Biochemist: How does a nanobody grip a helical surface where greasy methionines and leucines lie among glutamines and charged side chains? That is the problem posed by our target, the UPF0342 protein FC84_GL001246 from Lapidilactobacillus.

The target sequence is: MTVNIYDNANEMADALRQLPQFTALQAAFGKMKADPIAYGMYQQMQQIQGELQQKQMSGQEVTDEDVQQLRDLGDKLMKVDMMKDLMDREREMNSVMDEINGIVTKPITDLYRG

The starting nanobody is: QVQLVESGGGLVQPGGSLRLSCAASGRDFDLYFINWVRQPPGKGLEWVSGISGVIDYTVYADSVEGRFTIIRDNDKKMVYLQMTSLKTEDTAVYYCAKDPGFLGFGSFGLESEGQGTQVTVSS

Backbone model:
Amino acid sequence: MTVNIYDNANEMADALRQLPQFTALQAAFGKMKADPIAYGMYQQMQQIQGELQQKQMSGQEVTDEDVQQLRDLGDKLMKVDMMKDLMDREREMNSVMDEINGIVTKPITDLYRG
Amino acid sequence: QVQLVESGGGLVQPGGSLRLSCAASGRDFDLYFINWVRQPPGKGLEWVSGISGVIDYTVYADSVEGRFTIIRDNDKKMVYLQMTSLKTEDTAVYYCAKDPGFLGFGSFGLESEGQGTQVTVSS
């Protein structure tokens, strides 16, 4: 049994892979991943950010030490040009995803807003 | 827990300047990545700019880069959007919105919580 909406979703994924924003993100991530120092810092930043988000969701206090840890690592990352480029490409791709999400959810939001 | 209120909109001529304000209240303002988004008449939301609270990082949509500057003052719990060289295409309701991520990664296109501030660029 073929579900039509999922065929459309797969077609959207195929189109996404062709976007200039995606190609640029892919290149930037590949460049960062090929650098062991940059990749290590990226992985550490992802872990710290995830831990802080988990604290907020569970109602735990985010301490000054937590914030300083994130700031110290972020300052190091922003001195690396390829990391700033990666962040810019991620933001650009995320902007496209926000627009797509708005289109996809509009039938539902229209239903509740009238 | 942070709440955001926009102000500073108005009527301005093409080529003019305007500074929008986003006033925050609540906890942990310093942590949040803050965005400006806008809704032109009859169109959907369009992302404009973002600024980190934690690191020195700002980012702009191509359509406004070089003309708009996003500024943050954590002591006053304010984010500003300094707009210059305004065009009729910049006419929109402008909203500020919290990003779920702290450093600028993560989810997007979040619905604004405020009523926004109207910017009209017209002769």

Structural biologist: It has to cover the nonpolar patches while leaving polar groups with partners or water. All structures and binding effects here are computed predictions, and experiments might show otherwise. Numbering runs sequentially along each chain, not by an antibody scheme.

Biochemist: Is the nanobody's L31M/I55L variant predicted to bind more strongly?

Structural biologist: No, it is predicted to bind far more weakly. Originally, binder L31 rests on target V62 and V67, and binder I55 on target G74, M78 and M87. Both changes preserve hydrophobicity but alter shape. The variant has no reliable pose to show which matters.

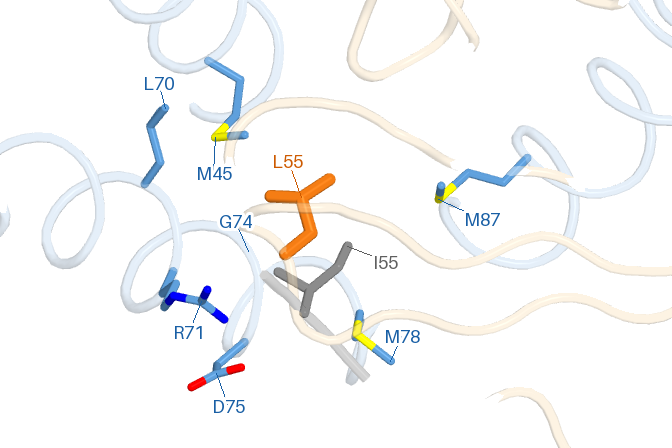
I55L near target G74, M78 and M87, with the old side chain gray, the new one orange and target residues blue. In every panel, a dashed line is a polar contact in that particular model; the text goes by what most predictions agree on, which may be fewer bonds.

Biochemist: Which way does binding move with L31V/Y57H?

Structural biologist: Downward, in the prediction. Binder Y57 lies against target M78 and M87, hydrogen bonding to D88 and the M87 backbone. Both replacements are smaller and may cover less nonpolar surface, but their placement is uncertain.

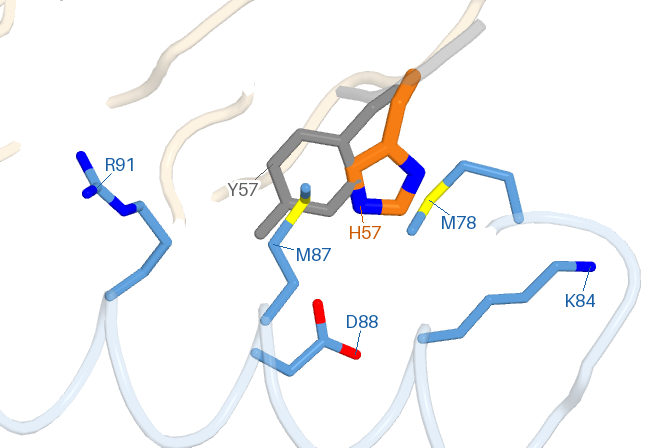
Y57H with target M78, M87 and D88.

Biochemist: Is binding worse or better with L103Y/F108H?

Structural biologist: Neither; predicted binding is about the same. In the binder's third hypervariable loop, CDR3, L103 contacts target M45 and L70, whereas tyrosine lies against M45 and Q49. Binder F108 rests on target N94, whereas histidine only grazes D98. The start remains the current lead.

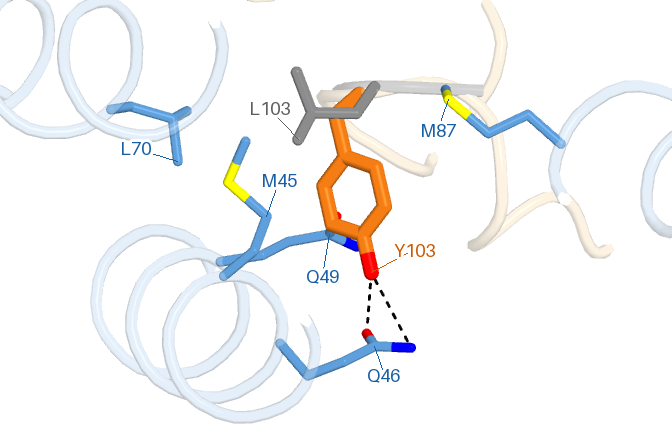
L103Y with target M45, Q49 and L70.

Biochemist: Does G53A/Y57V weaken binding?

Structural biologist: Yes, a large loss is predicted. Valine lacks the ring and hydroxyl that binder Y57 presents around target M87. Binder G53 has no lasting contact, though alanine could restrict its loop. Without a dependable pose, both explanations are tentative.

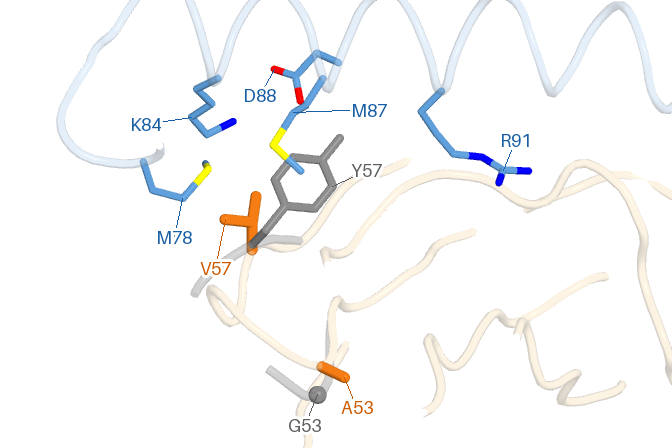
G53A/Y57V laid onto the earlier design's pose, with target M78, M87 and D88.

Biochemist: Would I55V/G106K count as affinity maturation?

Structural biologist: No, computed affinity stays flat. Binder V55 keeps target G74 and M78 but loses M87, while binder K106 forms a salt bridge to target D98 where glycine had no steady partner. Contacts lost by binder F102 and L103 may offset that gain.

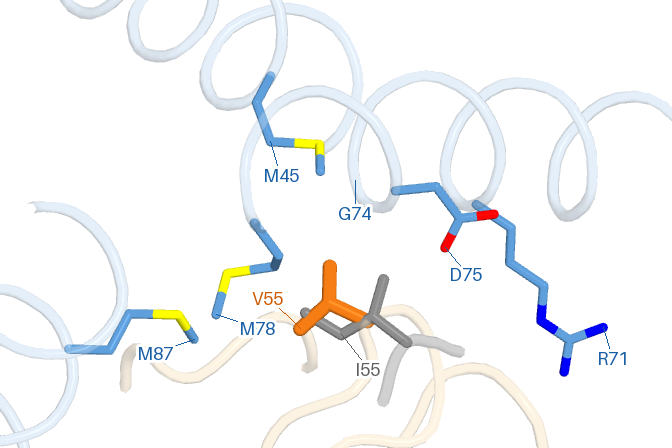
I55V with target G74, M78 and M87.

Biochemist: Should G104Y/F108M bind more strongly?

Structural biologist: No, it is expected to bind more weakly. Binder G104 skims target R91, and a tyrosine might crowd that spot or distort the loop. Methionine also replaces the ring that met target N94. The variant cannot be placed confidently, so the cause stays open.

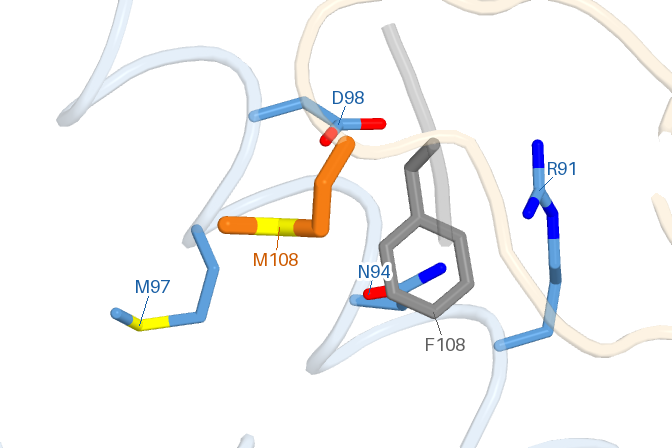
F108M with target R91, N94 and D98.

Biochemist: In which direction does D30R/I55V take binding?

Structural biologist: Sharply upward in the prediction, making this the current lead. Binder D30 has no stable contact, but arginine forms a salt bridge with target D64, hydrogen bonds to the V62 backbone and lies against V67. Binder V55 sits on target R71, G74 and D75. Placing a positive charge near target D64 plausibly helps, though neither change is tested alone.

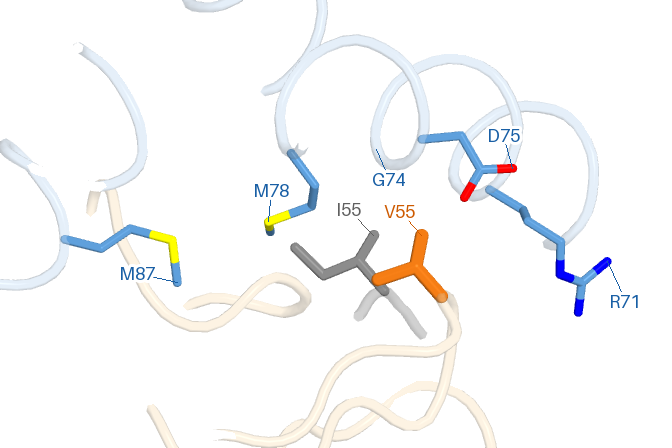
I55V with target R71, G74 and D75.

Biochemist: Against that lead, is R30D/L103F better or worse?

Structural biologist: Far worse, as modelled. Binder D30 gives up the arginine's contacts and merely brushes target R71. Binder F103 meets the same target residues as leucine, M45, L70 and G74, so I suspect the lost arginine more.

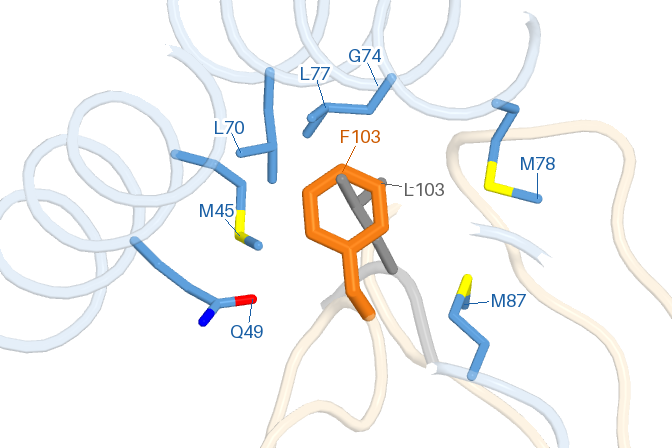
L103F with target M45, L70 and G74.

Biochemist: Does R27H/L103W loosen the grip?

Structural biologist: Yes, predicted binding weakens. Binder H27 loses the arginine's faint touch on target G59 and Q60. Binder W103 keeps target M45 but trades L70 and G74 for Y42, L77 and M83. The nanobody shifts, perhaps to accommodate the bulky indole, and its V55 leaves target R71 and D75.

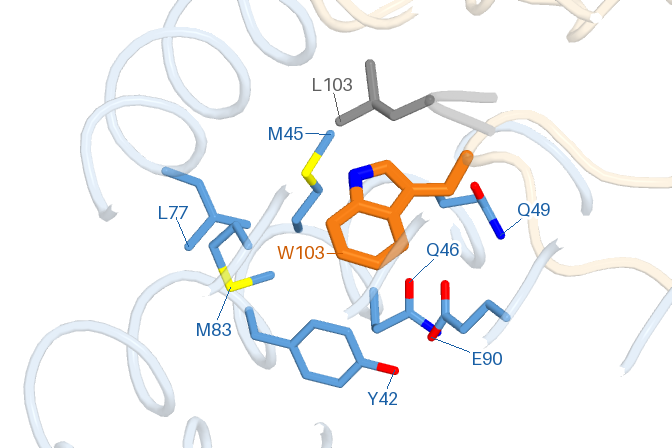
L103W with target Y42, M45, L77 and M83.

Biochemist: Would L103F/F108Y mature affinity?

Structural biologist: No, it erodes computed affinity. Binder F103 retains only target M45 here. Binder F108, which in the current lead touches target L25, E90, M93 and N94, becomes a tyrosine touching N94 and M97. Both larger side chains seem to fit less snugly.

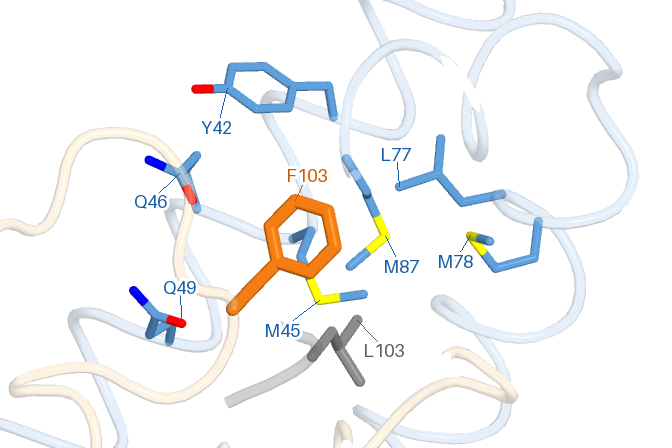
L103F with target Y42, M45 and Q49.

Biochemist: Is G101N/F108L expected to bind more tightly?

Structural biologist: Yes, tighter binding is predicted, and it becomes the current lead. Binder G101 hardly reaches target Q49, but asparagine hydrogen bonds to it, as does the binder's P100 backbone. Amides both donate and accept hydrogen bonds, so asparagine suits a glutamine partner. Binder L108 only grazes target N94, so the polar gains may outweigh lost packing, though the changes aren't separated.

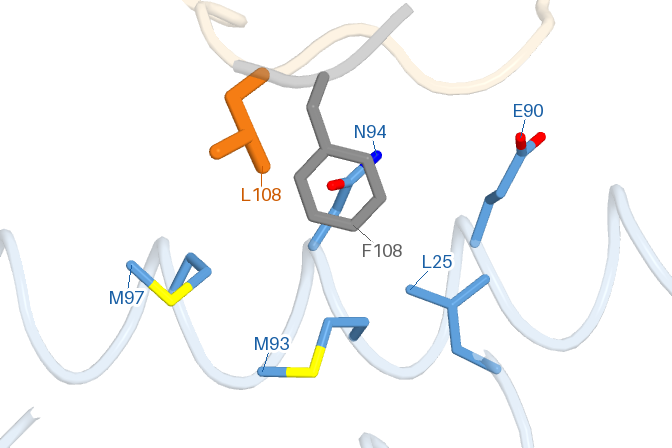
F108L with target L25, E90, M93 and N94.

Biochemist: Where does binding go with N101S/L103W?

Structural biologist: Steeply downward, by prediction. The shorter serine loses the hydrogen bond to target Q49. Tryptophan reaches widely, to target M45, I48, L70, L73 and L77, yet binder R30 loses its salt bridge to target D64. Extra packing apparently fails to repay those losses.

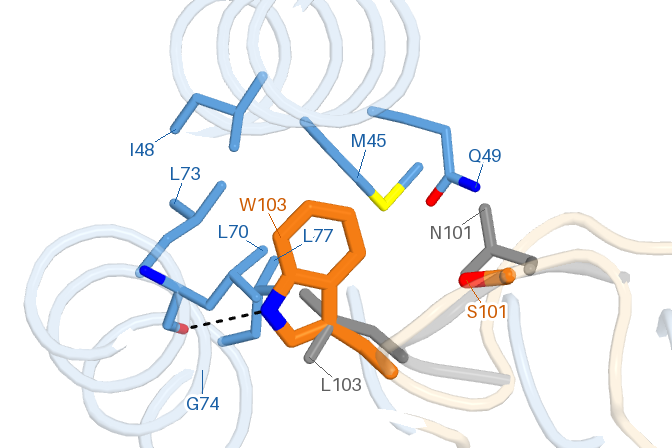
N101S/L103W with target M45, Q49, L70 and L77.

Biochemist: Is binding better or worse with F102Q/G104K?

Structural biologist: Much worse, the model suggests. Binder F102 nestles among target Q49, L52, Q53 and L70, whereas glutamine just brushes Q56. Binder K104 finds no steady partner where glycine skimmed target M87, and the pose moves. A polar amide probably substitutes poorly for a ring between leucines.

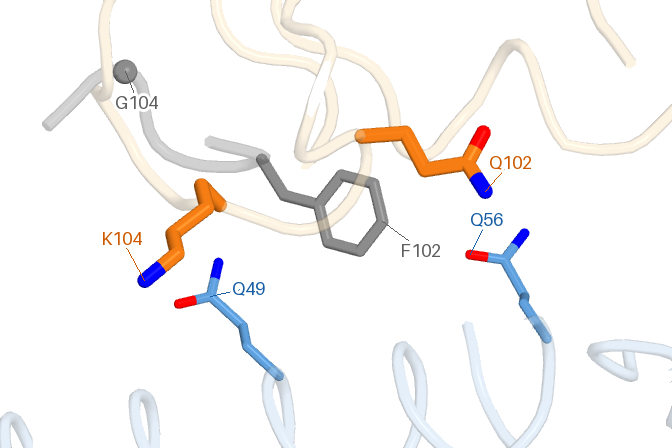
F102Q/G104K with target Q49 and Q56, the old binder laid onto the new pose.

Biochemist: Does V55Y/P100N weaken binding?

Structural biologist: No, predicted binding looks unaffected, and the current lead stays. Binder Y55 keeps the valine's contacts with target R71, G74 and M78, though not D75. Binder residue 100 bonds to target Q49 through its backbone either way, which may explain the tolerance.

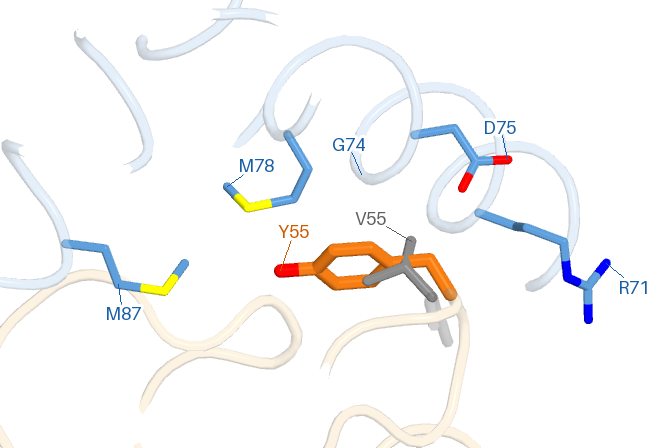
V55Y with target R71, G74 and M78.

Biochemist: Is N101G/L103F an affinity-maturing pair?

Structural biologist: No, modelled affinity falls a long way. Phenylalanine keeps the leucine's partners and adds target Q49, but binder positions 100 and 101 both lose their hydrogen bonds to that glutamine. This hints that the polar network matters, although the larger ring may share the blame.

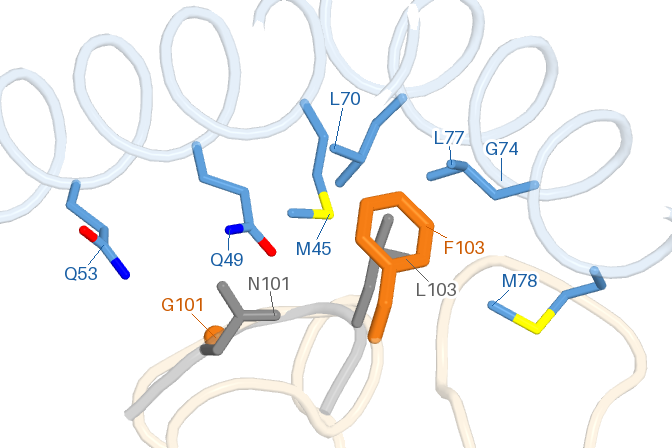
N101G/L103F with target M45, Q49, Q53 and L70.

Biochemist: Is R30N/N101Y predicted to bind more strongly?

Structural biologist: No, the prediction is far weaker binding. Binder N30, short and neutral, loses target D64 and V67. Binder Y101 lies against target Q49 and Q53 without the asparagine's hydrogen bond. Both polar anchors vanish together, so their separate costs are unknown.

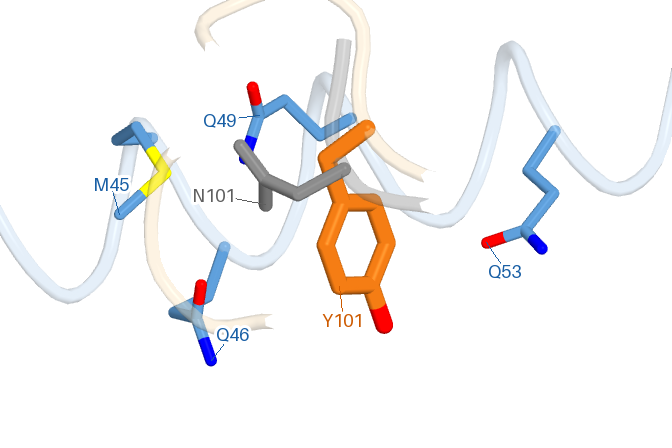
N101Y with target Q49 and Q53.

Biochemist: Which way does V55I/F102L move binding?

Structural biologist: Strongly downward, as computed. Isoleucine touches the same target residues as valine. Binder L102 keeps target L52 and L70 and its backbone bond to Q49, but no longer lies against Q49 and Q53. The missing flat ring seems the likelier cause, though binder R30 and P100 also lose contacts.

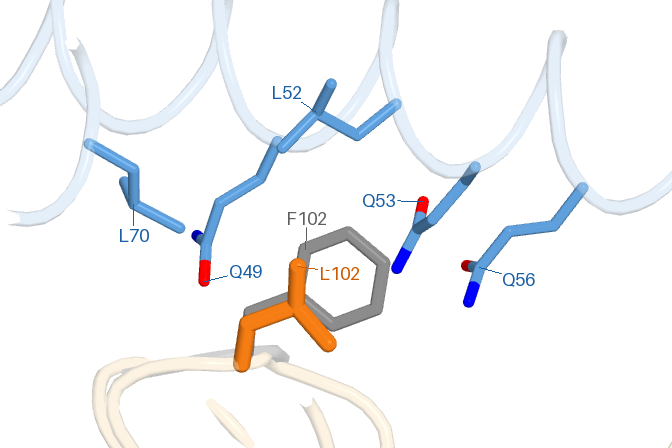
F102L with target Q49, L52, Q53 and L70.

Biochemist: Which design comes out best overall?

Structural biologist: The one carrying D30R/I55V/G101N/F108L, predicted to bind far better than the start, with a confidently modelled interface.

Its sequence is: QVQLVESGGGLVQPGGSLRLSCAASGRDFRLYFINWVRQPPGKGLEWVSGISGVVDYTVYADSVEGRFTIIRDNDKKMVYLQMTSLKTEDTAVYYCAKDPNFLGFGSLGLESEGQGTQVTVSS

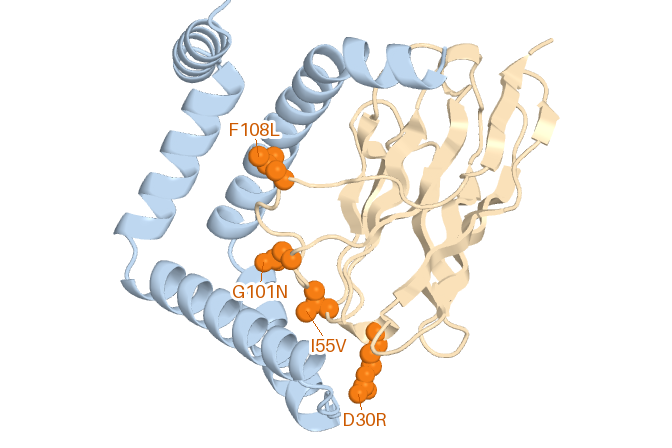
The whole final complex, target pale blue and binder pale orange, with side chains that differ from the start as orange spheres.

Biochemist: So what does this target want from a binder?

Structural biologist: The predictions favor a hydrophobic center with polar anchors. Binder F102, L103 and F105 cover the surface around target M45, L52, L70 and M87, while binder V54, V55 and Y57 follow it from target R71 through M78 to M87. They also favor arginine at binder position 30, facing target D64, and asparagine at binder position 101, bonding to target Q49. Binder positions 55, 100 and 108 accept some variety.

Because the changes come in pairs, individual preferences remain inferences. Still, the predictions argue against removing either anchor, replacing the aromatic side chains of binder Y57 or F102, or putting a large residue at binder G104. At binder position 103, leucine is the safest choice: tyrosine is tolerated in one pairing, but every variant with phenylalanine or tryptophan fares worse, even when it touches more of the target.